# Mutations of a minibinder against a streptococcal cyclophilin-like protein

The target, a cyclophilin-like domain-containing protein from Streptococcus, was represented by this sequence: MIQAIINNQTFEVELNNSQAAQEFVALLPLTVIMEDVNGNEKYKHLETHFTVDNQPAEQIRAGDLKLWSGNGLALFYKDFFSSYTYTDLGRILDTERLTSTLGTGSLSVTFTGLDEL

The starting design was a 67-residue minibinder: MNMTREEMREDLKEVLAMMEEAQEALMAYLEENGEDEENMSDEEIVLRHRVANLFMQAVALIKRLAQ

A model of the two together, with the target as the first chain:
Amino acid sequence: MIQAIINNQTFEVELNNSQAAQEFVALLPLTVIMEDVNGNEKYKHLETHFTVDNQPAEQIRAGDLKLWSGNGLALFYKDFFSSYTYTDLGRILDTERLTSTLGTGSLSVTFTGLDEL
Amino acid sequence: MNMTREEMREDLKEVLAMMEEAQEALMAYLEENGEDEENMSDEEIVLRHRVANLFMQAVALIKRLAQ
């Protein structure tokens, strides 16, 4: 479990046990400016290349946190179907509050370890 | 005469087949060219993500409409 701090609000992020999730934790604390893409995700291309374990998405849900192409961090904030594959990292469970907090446009997101709070 | 719902569904299945071929080609292109990112601007990297992800969303939608 880690946290995402967005617009002075704290969200719990439930990470899976994947190698990529462990590698992501090793980068924390991490602050990134994420771009709004396609009206359904916030996206940041990271310089770190993570272990790839691409899985079919089929149905993406608001709160999903995934890696695109092993180095693109995508935080989805809408439910939709997709034929793409991603490496799953985890999800934010409080999706109604997340969606209202994210809004449109670019914004800063800080990911931090649980023990820092 | 306007096209029937069933005729439109059959046309969508043909378009879907072409989109699935294009999907495979796009995935192969992105896999083959991913190492070139060090020579790309951030804007170009984001554009690739934007287009690829929107296309795959469209493929998924058309699959559902063609059923």
């Amino acid at each position: 479990m880690i946290q995402a701090i967005i617009n002075n609000q704290t969200f719990e992020v439930e990470l899976n046990n994947s190698q990529a999730a462990q590698e992501f934790v090793a980068l924390l604390p991490l602050t990134v400016i994420m771009e709004d893409v396609n009206g359904n995700e916030k996206y940041k291309h990271l310089e770190t290349h993570f272990t790839v374990d691409n899985q079919p998405a089929e149905q993406i849900r608001a709160g999903d946190l995934k890696l695109w192409s092993g180095n693109g961090l995508a935080l989805f904030y809408k439910d939709f179907f997709s034929s793409y594959t991603y490496t799953d990292l985890g999800r934010i469970l409080d999706t109604e509050r997340l969606t209202s907090t994210l809004g449109t446009g670019s914004l800063s997101v800080t990911f931090t370890g649980l023990d820092e709070l | 005469m306007n096209m029937t719902r069933e005729e439109m569904r059959e046309d969508l299945k043909e378009v879907l087949a072409m989109m699935e071929e294009a999907q495979e080609a796009l995935m192969a292109y992105l896999e083959e060219n991913g190492e070139d990112e060090e020579n790309m601007s951030d804007e170009e990297i984001v554009l690739r993500h934007r287009v690829a992800n929107l296309f795959m969303q469209a493929v998924a939608l058309i699959k559902r409409l063609a059923q």

The site combined strand residues, including E35, V37, E41, Y43 and W68, with loops carrying N38, F80, F81, S82, S83, Y84 and Y86. The binder's second helix lay across this aromatic and polar surface, with its positions 45 to 50 mainly on the strands and positions 52 to 64 mainly on the loops.

All structures and binding outcomes described here were computed, and none was measured. Each variant was made from the best design so far, called the template.

## M to Q at position 56

Mutating M to Q at position 56 gave a large predicted loss. In the template, M56 rested against target S83 and Y84 and shared a backbone hydrogen bond with S83. Glutamine has similar reach but ends in a polar amide, which may have lacked suitable partners. The variant had no reliable binding geometry in which to check this.

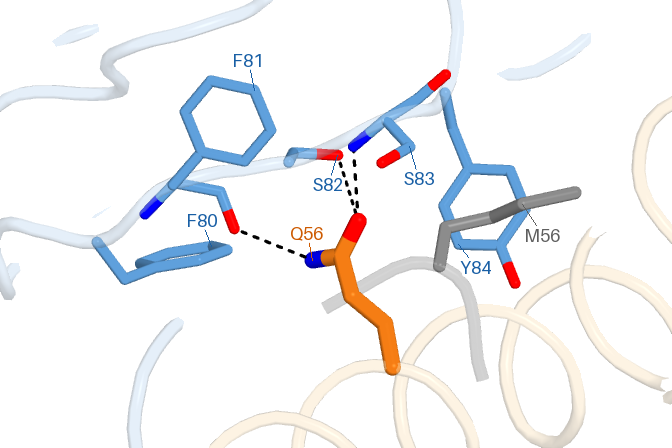
M to Q at position 56 near target S83 and Y84, with the old side chain gray, the new one orange and target residues blue. The close-ups each come from a single predicted structure, whose polar contacts are dashed; the description keeps to bonds found in a majority of the models.

## Q to E at position 23 and V to K at position 59

Combining Q to E at position 23 with V to K at position 59 was predicted to impair binding severely. Binder Q23, in the first helix, had grazed target S83, while V59 packed against it. The variant could not be placed confidently. Either new charge may have been unwelcome beside this loop.

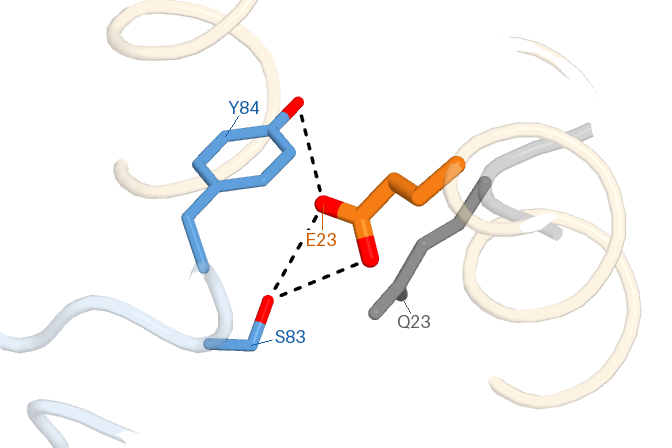
Q to E at position 23, with target S83 and Y84.

## R to P at position 50 and Q to T at position 57

With R to P at position 50 and Q to T at position 57, the binder greatly underperformed in silico. Its R50 had contacted target V37 and N38, and its Q57 target N40 and F80. No dependable complex emerged. Proline interrupts helical hydrogen bonding and threonine is a modest helix former, so the binding helix may have been destabilized.

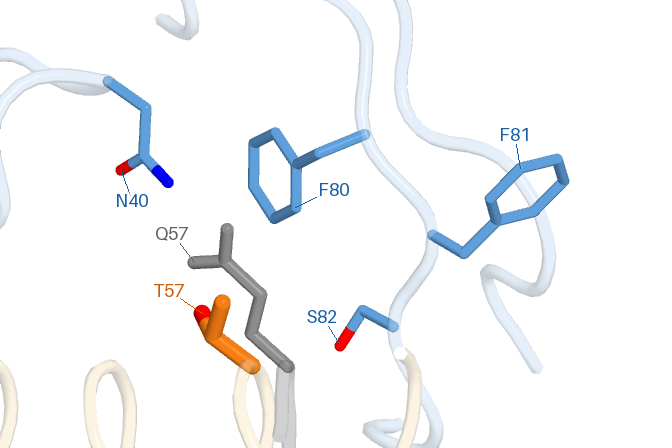
Q to T at position 57, overlaid on the template's pose, near target N40 and F80.

## I to L at position 45 and Q to V at position 57

I to L at position 45 with Q to V at position 57 left predicted binding about the same, and the template was retained. Leucine preserved the packing against target H45, while valine kept contact with target F80 but gave up the hydrogen bond to N40. Elsewhere, binder M1 reached target Q59, D79 and F80, whereas binder M27 left target Y84 and binder E37 left target N71. These changes may have been minor or may have cancelled out.

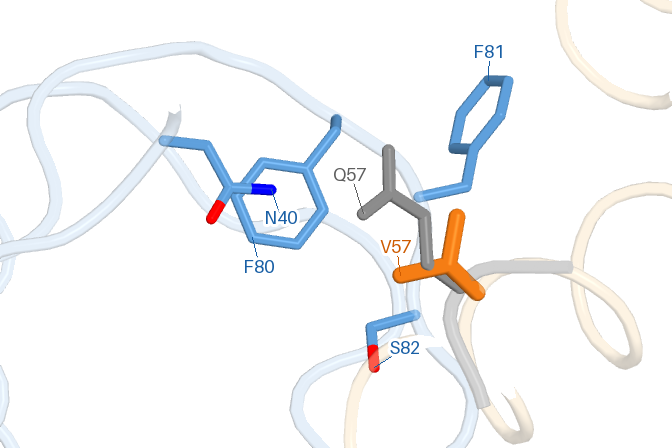
Q to V at position 57, with target N40, F80, F81 and S82.

## R to A at position 50

R to A at position 50 was roughly neutral in silico and was not carried forward. Alanine lost the packing against target V37 but kept the backbone hydrogen bond to target N38. The long, charged side chain therefore seemed dispensable, at least when replaced by a small residue suited to a helix.

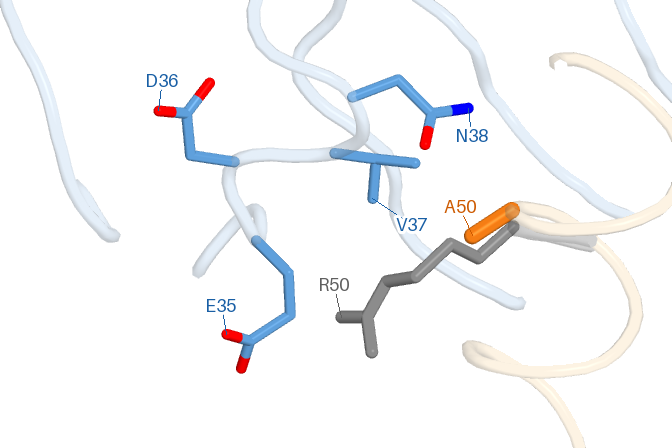
R to A at position 50 beside target V37 and N38.

## E to R at position 37 and Q to N at position 57

Together, E to R at position 37 and Q to N at position 57 were expected to reduce affinity sharply. Binder E37, in a loop, had hydrogen-bonded to target N71, and binder Q57 to target N40. Both bonds had vanished harmlessly in the variant carrying valine at 57, so their loss hardly explained why this binder found no convincing placement. The reversed charge or asparagine's weak helix preference may have mattered more.

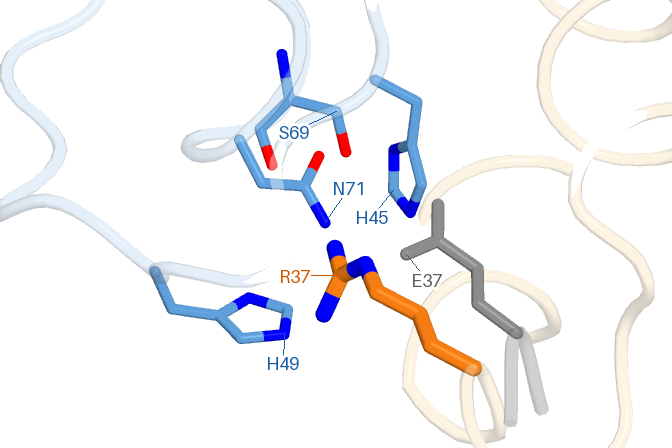
E to R at position 37, overlaid on the template's pose, near target S69 and N71.

## R to L at position 50 and R to Y at position 64

R to L at position 50 plus R to Y at position 64 produced a large predicted loss and an uncertain binding mode. The arginines had lain against target V37 and F81, respectively. Since alanine was tolerated at 50, the likelier causes were leucine's branched shape, the change at 64, or the removal of two positive charges near an acidic site.

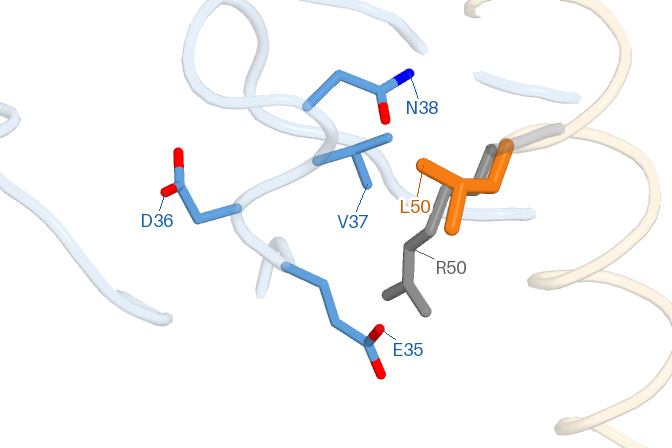
R to L at position 50, overlaid on the template's pose, beside target E35 to N38.

## R to Y at position 50 and R to E at position 64

The variant with R to Y at position 50 and R to E at position 64 fell far below the template in silico. It altered the same contacts with target V37 and F81 and yielded no trustworthy complex. A rigid ring at 50 or an acid near the target's phenylalanine may have fitted poorly, but their effects could not be separated.

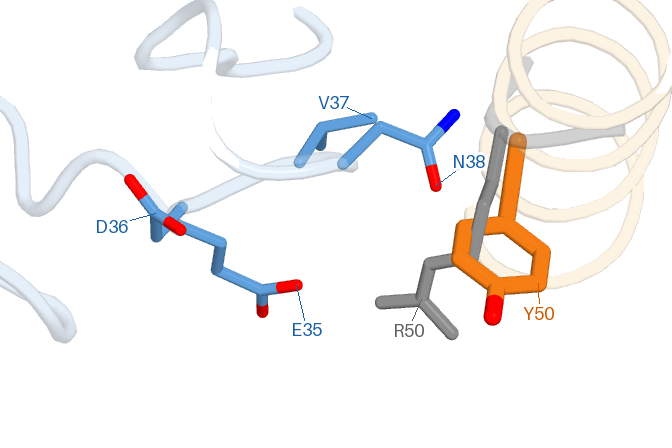
R to Y at position 50, with target E35, D36, V37 and N38.

## M to K at position 40

M to K at position 40 brought a large predicted gain, and this variant became the template. Neither residue made steady contact with the target from this binder loop. Binder M1 settled against target D79, F80 and F81, while binder M27 and E37 lost their contacts. A similar rearrangement had earlier brought no benefit, so the contacts did not clearly explain the gain. Lysine may have suited the loop better or complemented the target's negative charge from a distance.

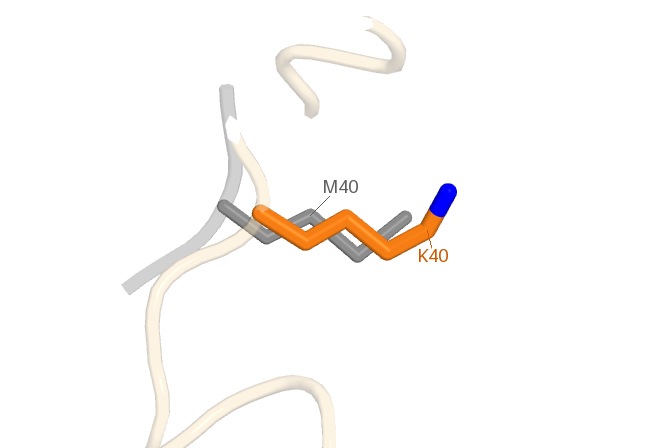
M to K at position 40, with no target residue close enough to draw.

## H to F at position 49

Changing H to F at position 49 was predicted to impair binding greatly. Phenylalanine still packed against target E41, Y43 and W68, and added V37, but could not reproduce histidine's hydrogen bond to E41. This suggested that the target carboxylate needed a polar partner despite its aromatic surroundings.

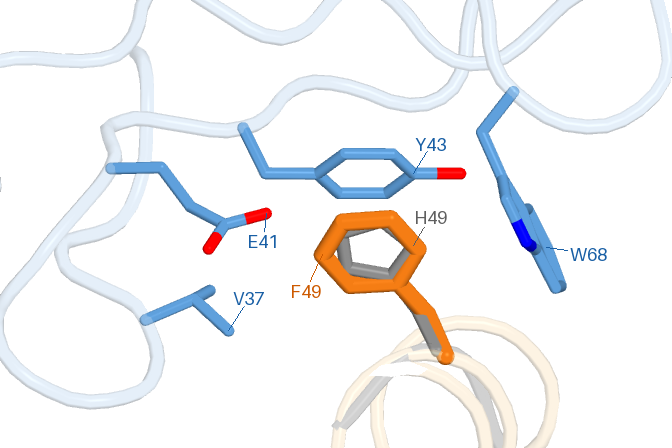
H to F at position 49 among target V37, E41, Y43 and W68.

## R to L at position 48 and R to P at position 50

Pairing R to L at position 48 with R to P at position 50 led to a steep predicted loss, with no reliable pose. Binder R48 had only brushed target W68, whereas R50 lay against target N38 and bonded to it through the backbone. Proline in the binding helix was again a plausible cause, although it was never tested alone.

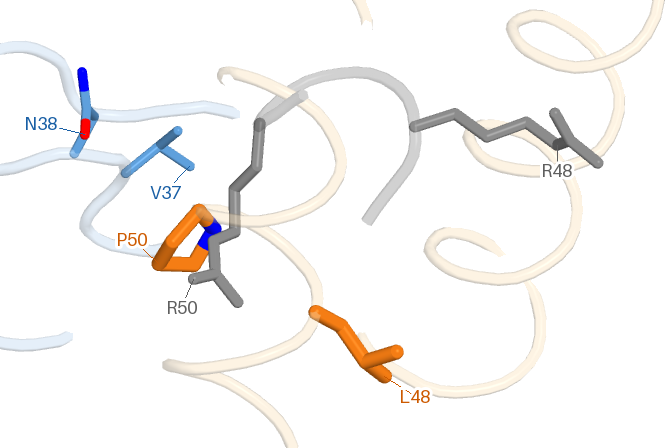
R to L at position 48 and R to P at position 50, with target V37 and N38.

## M to Y at position 1 and H to L at position 49

M to Y at position 1 with H to L at position 49 was expected to reduce affinity substantially. The N-terminal tyrosine kept methionine's packing and added hydrogen bonds to target Q59 and the D79 backbone. Leucine touched target V37, Y43 and W68 but lost E41, and binder N53 switched its hydrogen bond from target Y86 to E41. The result was consistent with a need for a donor at 49, though tyrosine could have contributed.

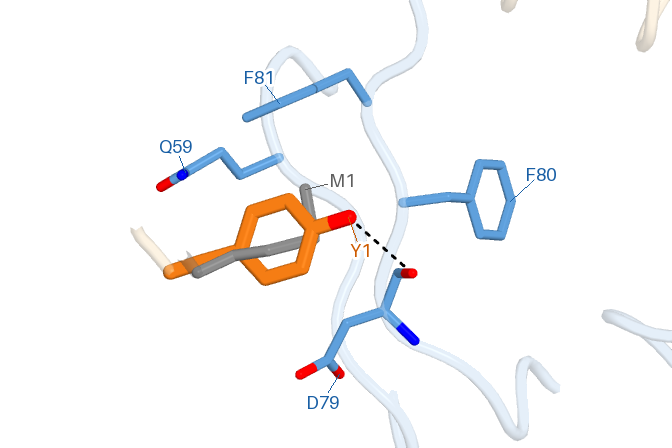
M to Y at position 1, with target Q59, D79, F80 and F81.

## H to R at position 49 and M to E at position 56

The variant carrying H to R at position 49 and M to E at position 56 outperformed the template in silico and replaced it. Arginine formed a salt bridge with target E41, hydrogen-bonded to Y86 and lay against V37, Y43 and W68. Glutamate preserved the backbone bond with target S83 and added hydrogen bonds to S82 and Y86, whose hydroxyls suit a carboxylate. Binder N53 and Q57 lost their bonds to target Y86 and N40, respectively. This comparison alone could not apportion the gain.

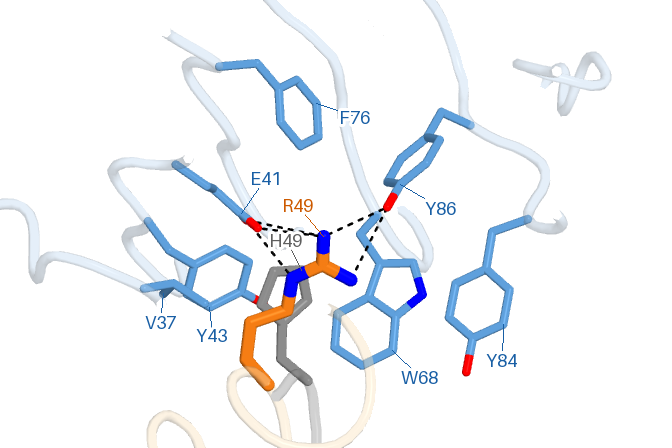
H to R at position 49 among target E41, Y43, W68 and Y86.

## R to H at position 49

Reverting R to H at position 49 caused a large predicted loss. Histidine still hydrogen-bonded to target E41, but the salt bridge and this position's contacts with target Y86 disappeared. Because binder E56 remained, the variant isolated the value of arginine in this background, probably a matter of both charge and reach.

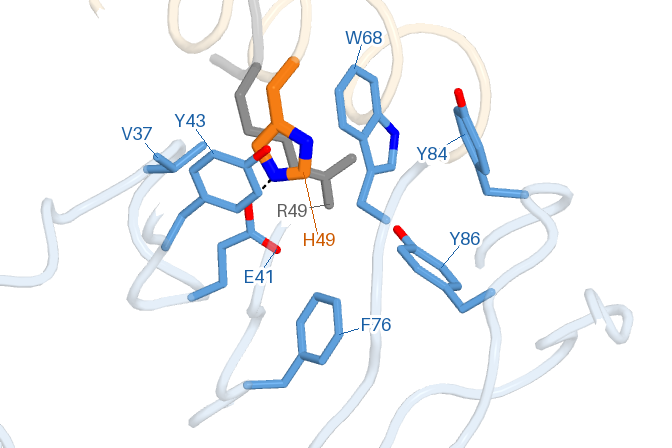
R to H at position 49, with target E41, Y43, W68 and Y86.

## M to I at position 18 and A to V at position 60

Introducing M to I at position 18 and A to V at position 60 was predicted to impair binding severely. Binder M18 had reached target N38 from the first helix, and A60 had nestled against target F81, S82 and S83. The variant's placement was unresolved. Valine may have crowded that loop, or isoleucine may have disturbed the first helix.

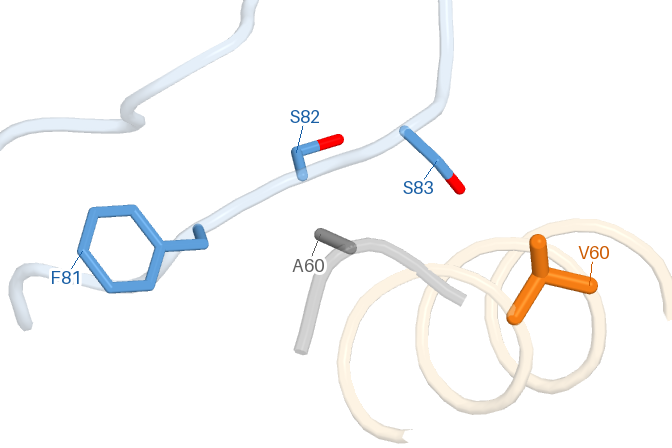
A to V at position 60, overlaid on the template's pose, beside target F81, S82 and S83.

## R to Y at position 49 and N to L at position 53

With R to Y at position 49 and N to L at position 53, the design underperformed by a wide margin in silico and lacked a credible pose. Binder N53 had hydrogen-bonded to target N38, N40 and E41, which leucine's side chain cannot do, and tyrosine lacks arginine's charge. Target E41 thus probably lost two polar partners at once.

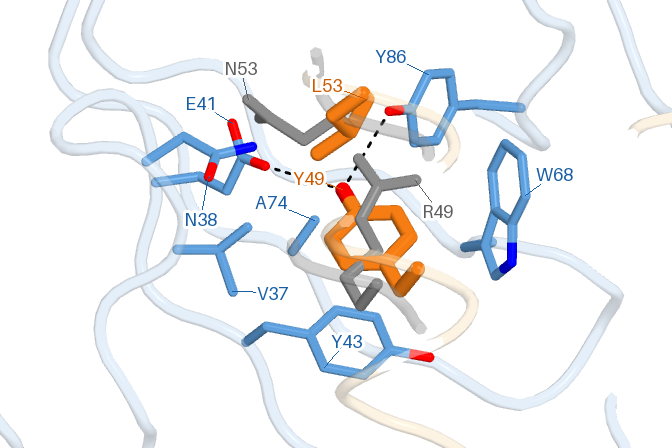
R to Y at position 49 and N to L at position 53, near target N38, E41 and W68.

## R to W at position 49 and L to T at position 54

R to W at position 49 and L to T at position 54 were together expected to reduce affinity greatly. No well-defined complex was obtained. Tryptophan could not supply the salt bridge to target E41 and may have been too bulky, while threonine may have weakened the packing that binder L54 had provided against target N38.

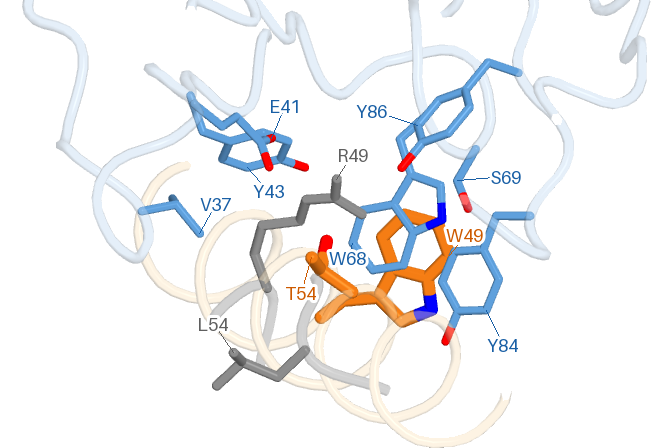
R to W at position 49 and L to T at position 54, overlaid on the template's pose, with target E41, Y43 and W68.

## A to D at position 52 and F to D at position 55

A to D at position 52 with F to D at position 55 was predicted to improve binding, and both mutations were kept. Binder D52 lost alanine's contact with target W68 but stayed against Y84. Binder D55 packed against target Y84, as phenylalanine had, and added a hydrogen bond to it. Engaging both the ring and the hydroxyl of this tyrosine may have helped, but neither mutation was tested separately.

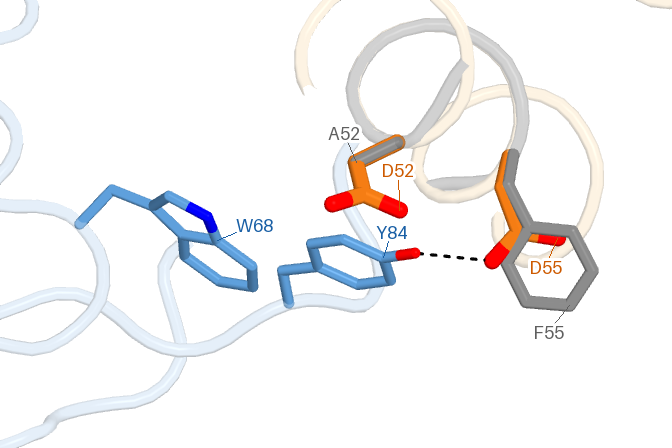
A to D at position 52 and F to D at position 55, with target W68 and Y84.

## I to S at position 45 and R to Y at position 49

I to S at position 45 combined with R to Y at position 49 gave a large predicted loss, and the binder could not be positioned reliably. Serine offered less nonpolar surface for target H45, against which isoleucine had packed, and tyrosine again removed the charge facing target E41. Either could have loosened this end of the helix.

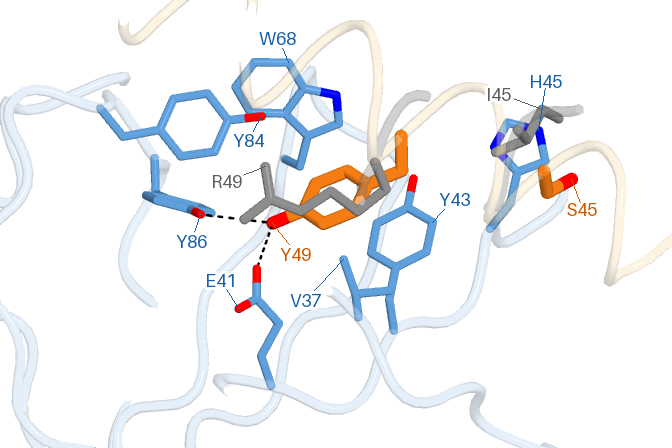
I to S at position 45 and R to Y at position 49, near target E41, Y43 and H45.

## The resulting design and the preferences of the site

The best design overall had this sequence: MNMTREEMREDLKEVLAMMEEAQEALMAYLEENGEDEENKSDEEIVLRRRVDNLDEQAVALIKRLAQ

It carried M to K at position 40, H to R at position 49, A to D at position 52, F to D at position 55 and M to E at position 56. It far outperformed the starting design in silico, and its interface was predicted with confidence.

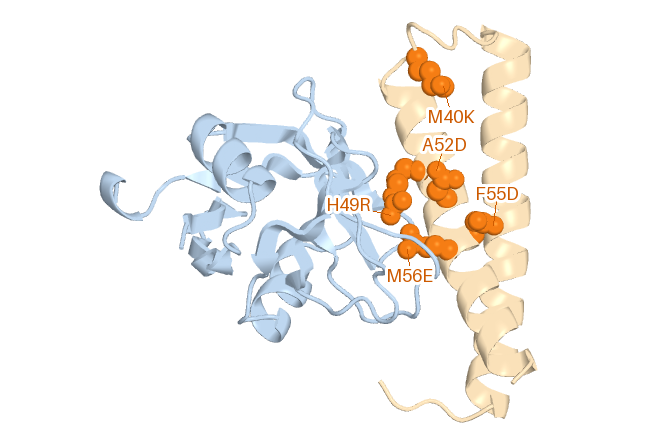
The whole final complex, with the target pale blue, the binder pale orange and side chains that differ from the start as orange spheres.

The predictions favored a helix that packed against the target's aromatic residues while satisfying the polar groups among them. The clearest interface preference was arginine at binder position 49, paired with target E41 and Y86. Binder N53 supplied an amide to target N38, N40 and E41, binder E56 a carboxylate to S82 and Y86, and binder D52 and D55 short acidic side chains beside Y84, although support for these came only from paired mutations. Lysine at binder position 40 was strongly favored despite making no steady contact.

Around this center, the favored design kept nonpolar side chains at binder positions 45, 46, 54 and 59, a small alanine at 60 and arginine at 64. Leucine at 45, alanine at 50 and valine at 57 were tolerated. The predictions argued against phenylalanine or a return to histidine at 49, and against glutamine at 56. With less certainty, they also disfavored other aromatic or aliphatic residues at 49, leucine at 53, added bulk at 60 and proline within the binding helix.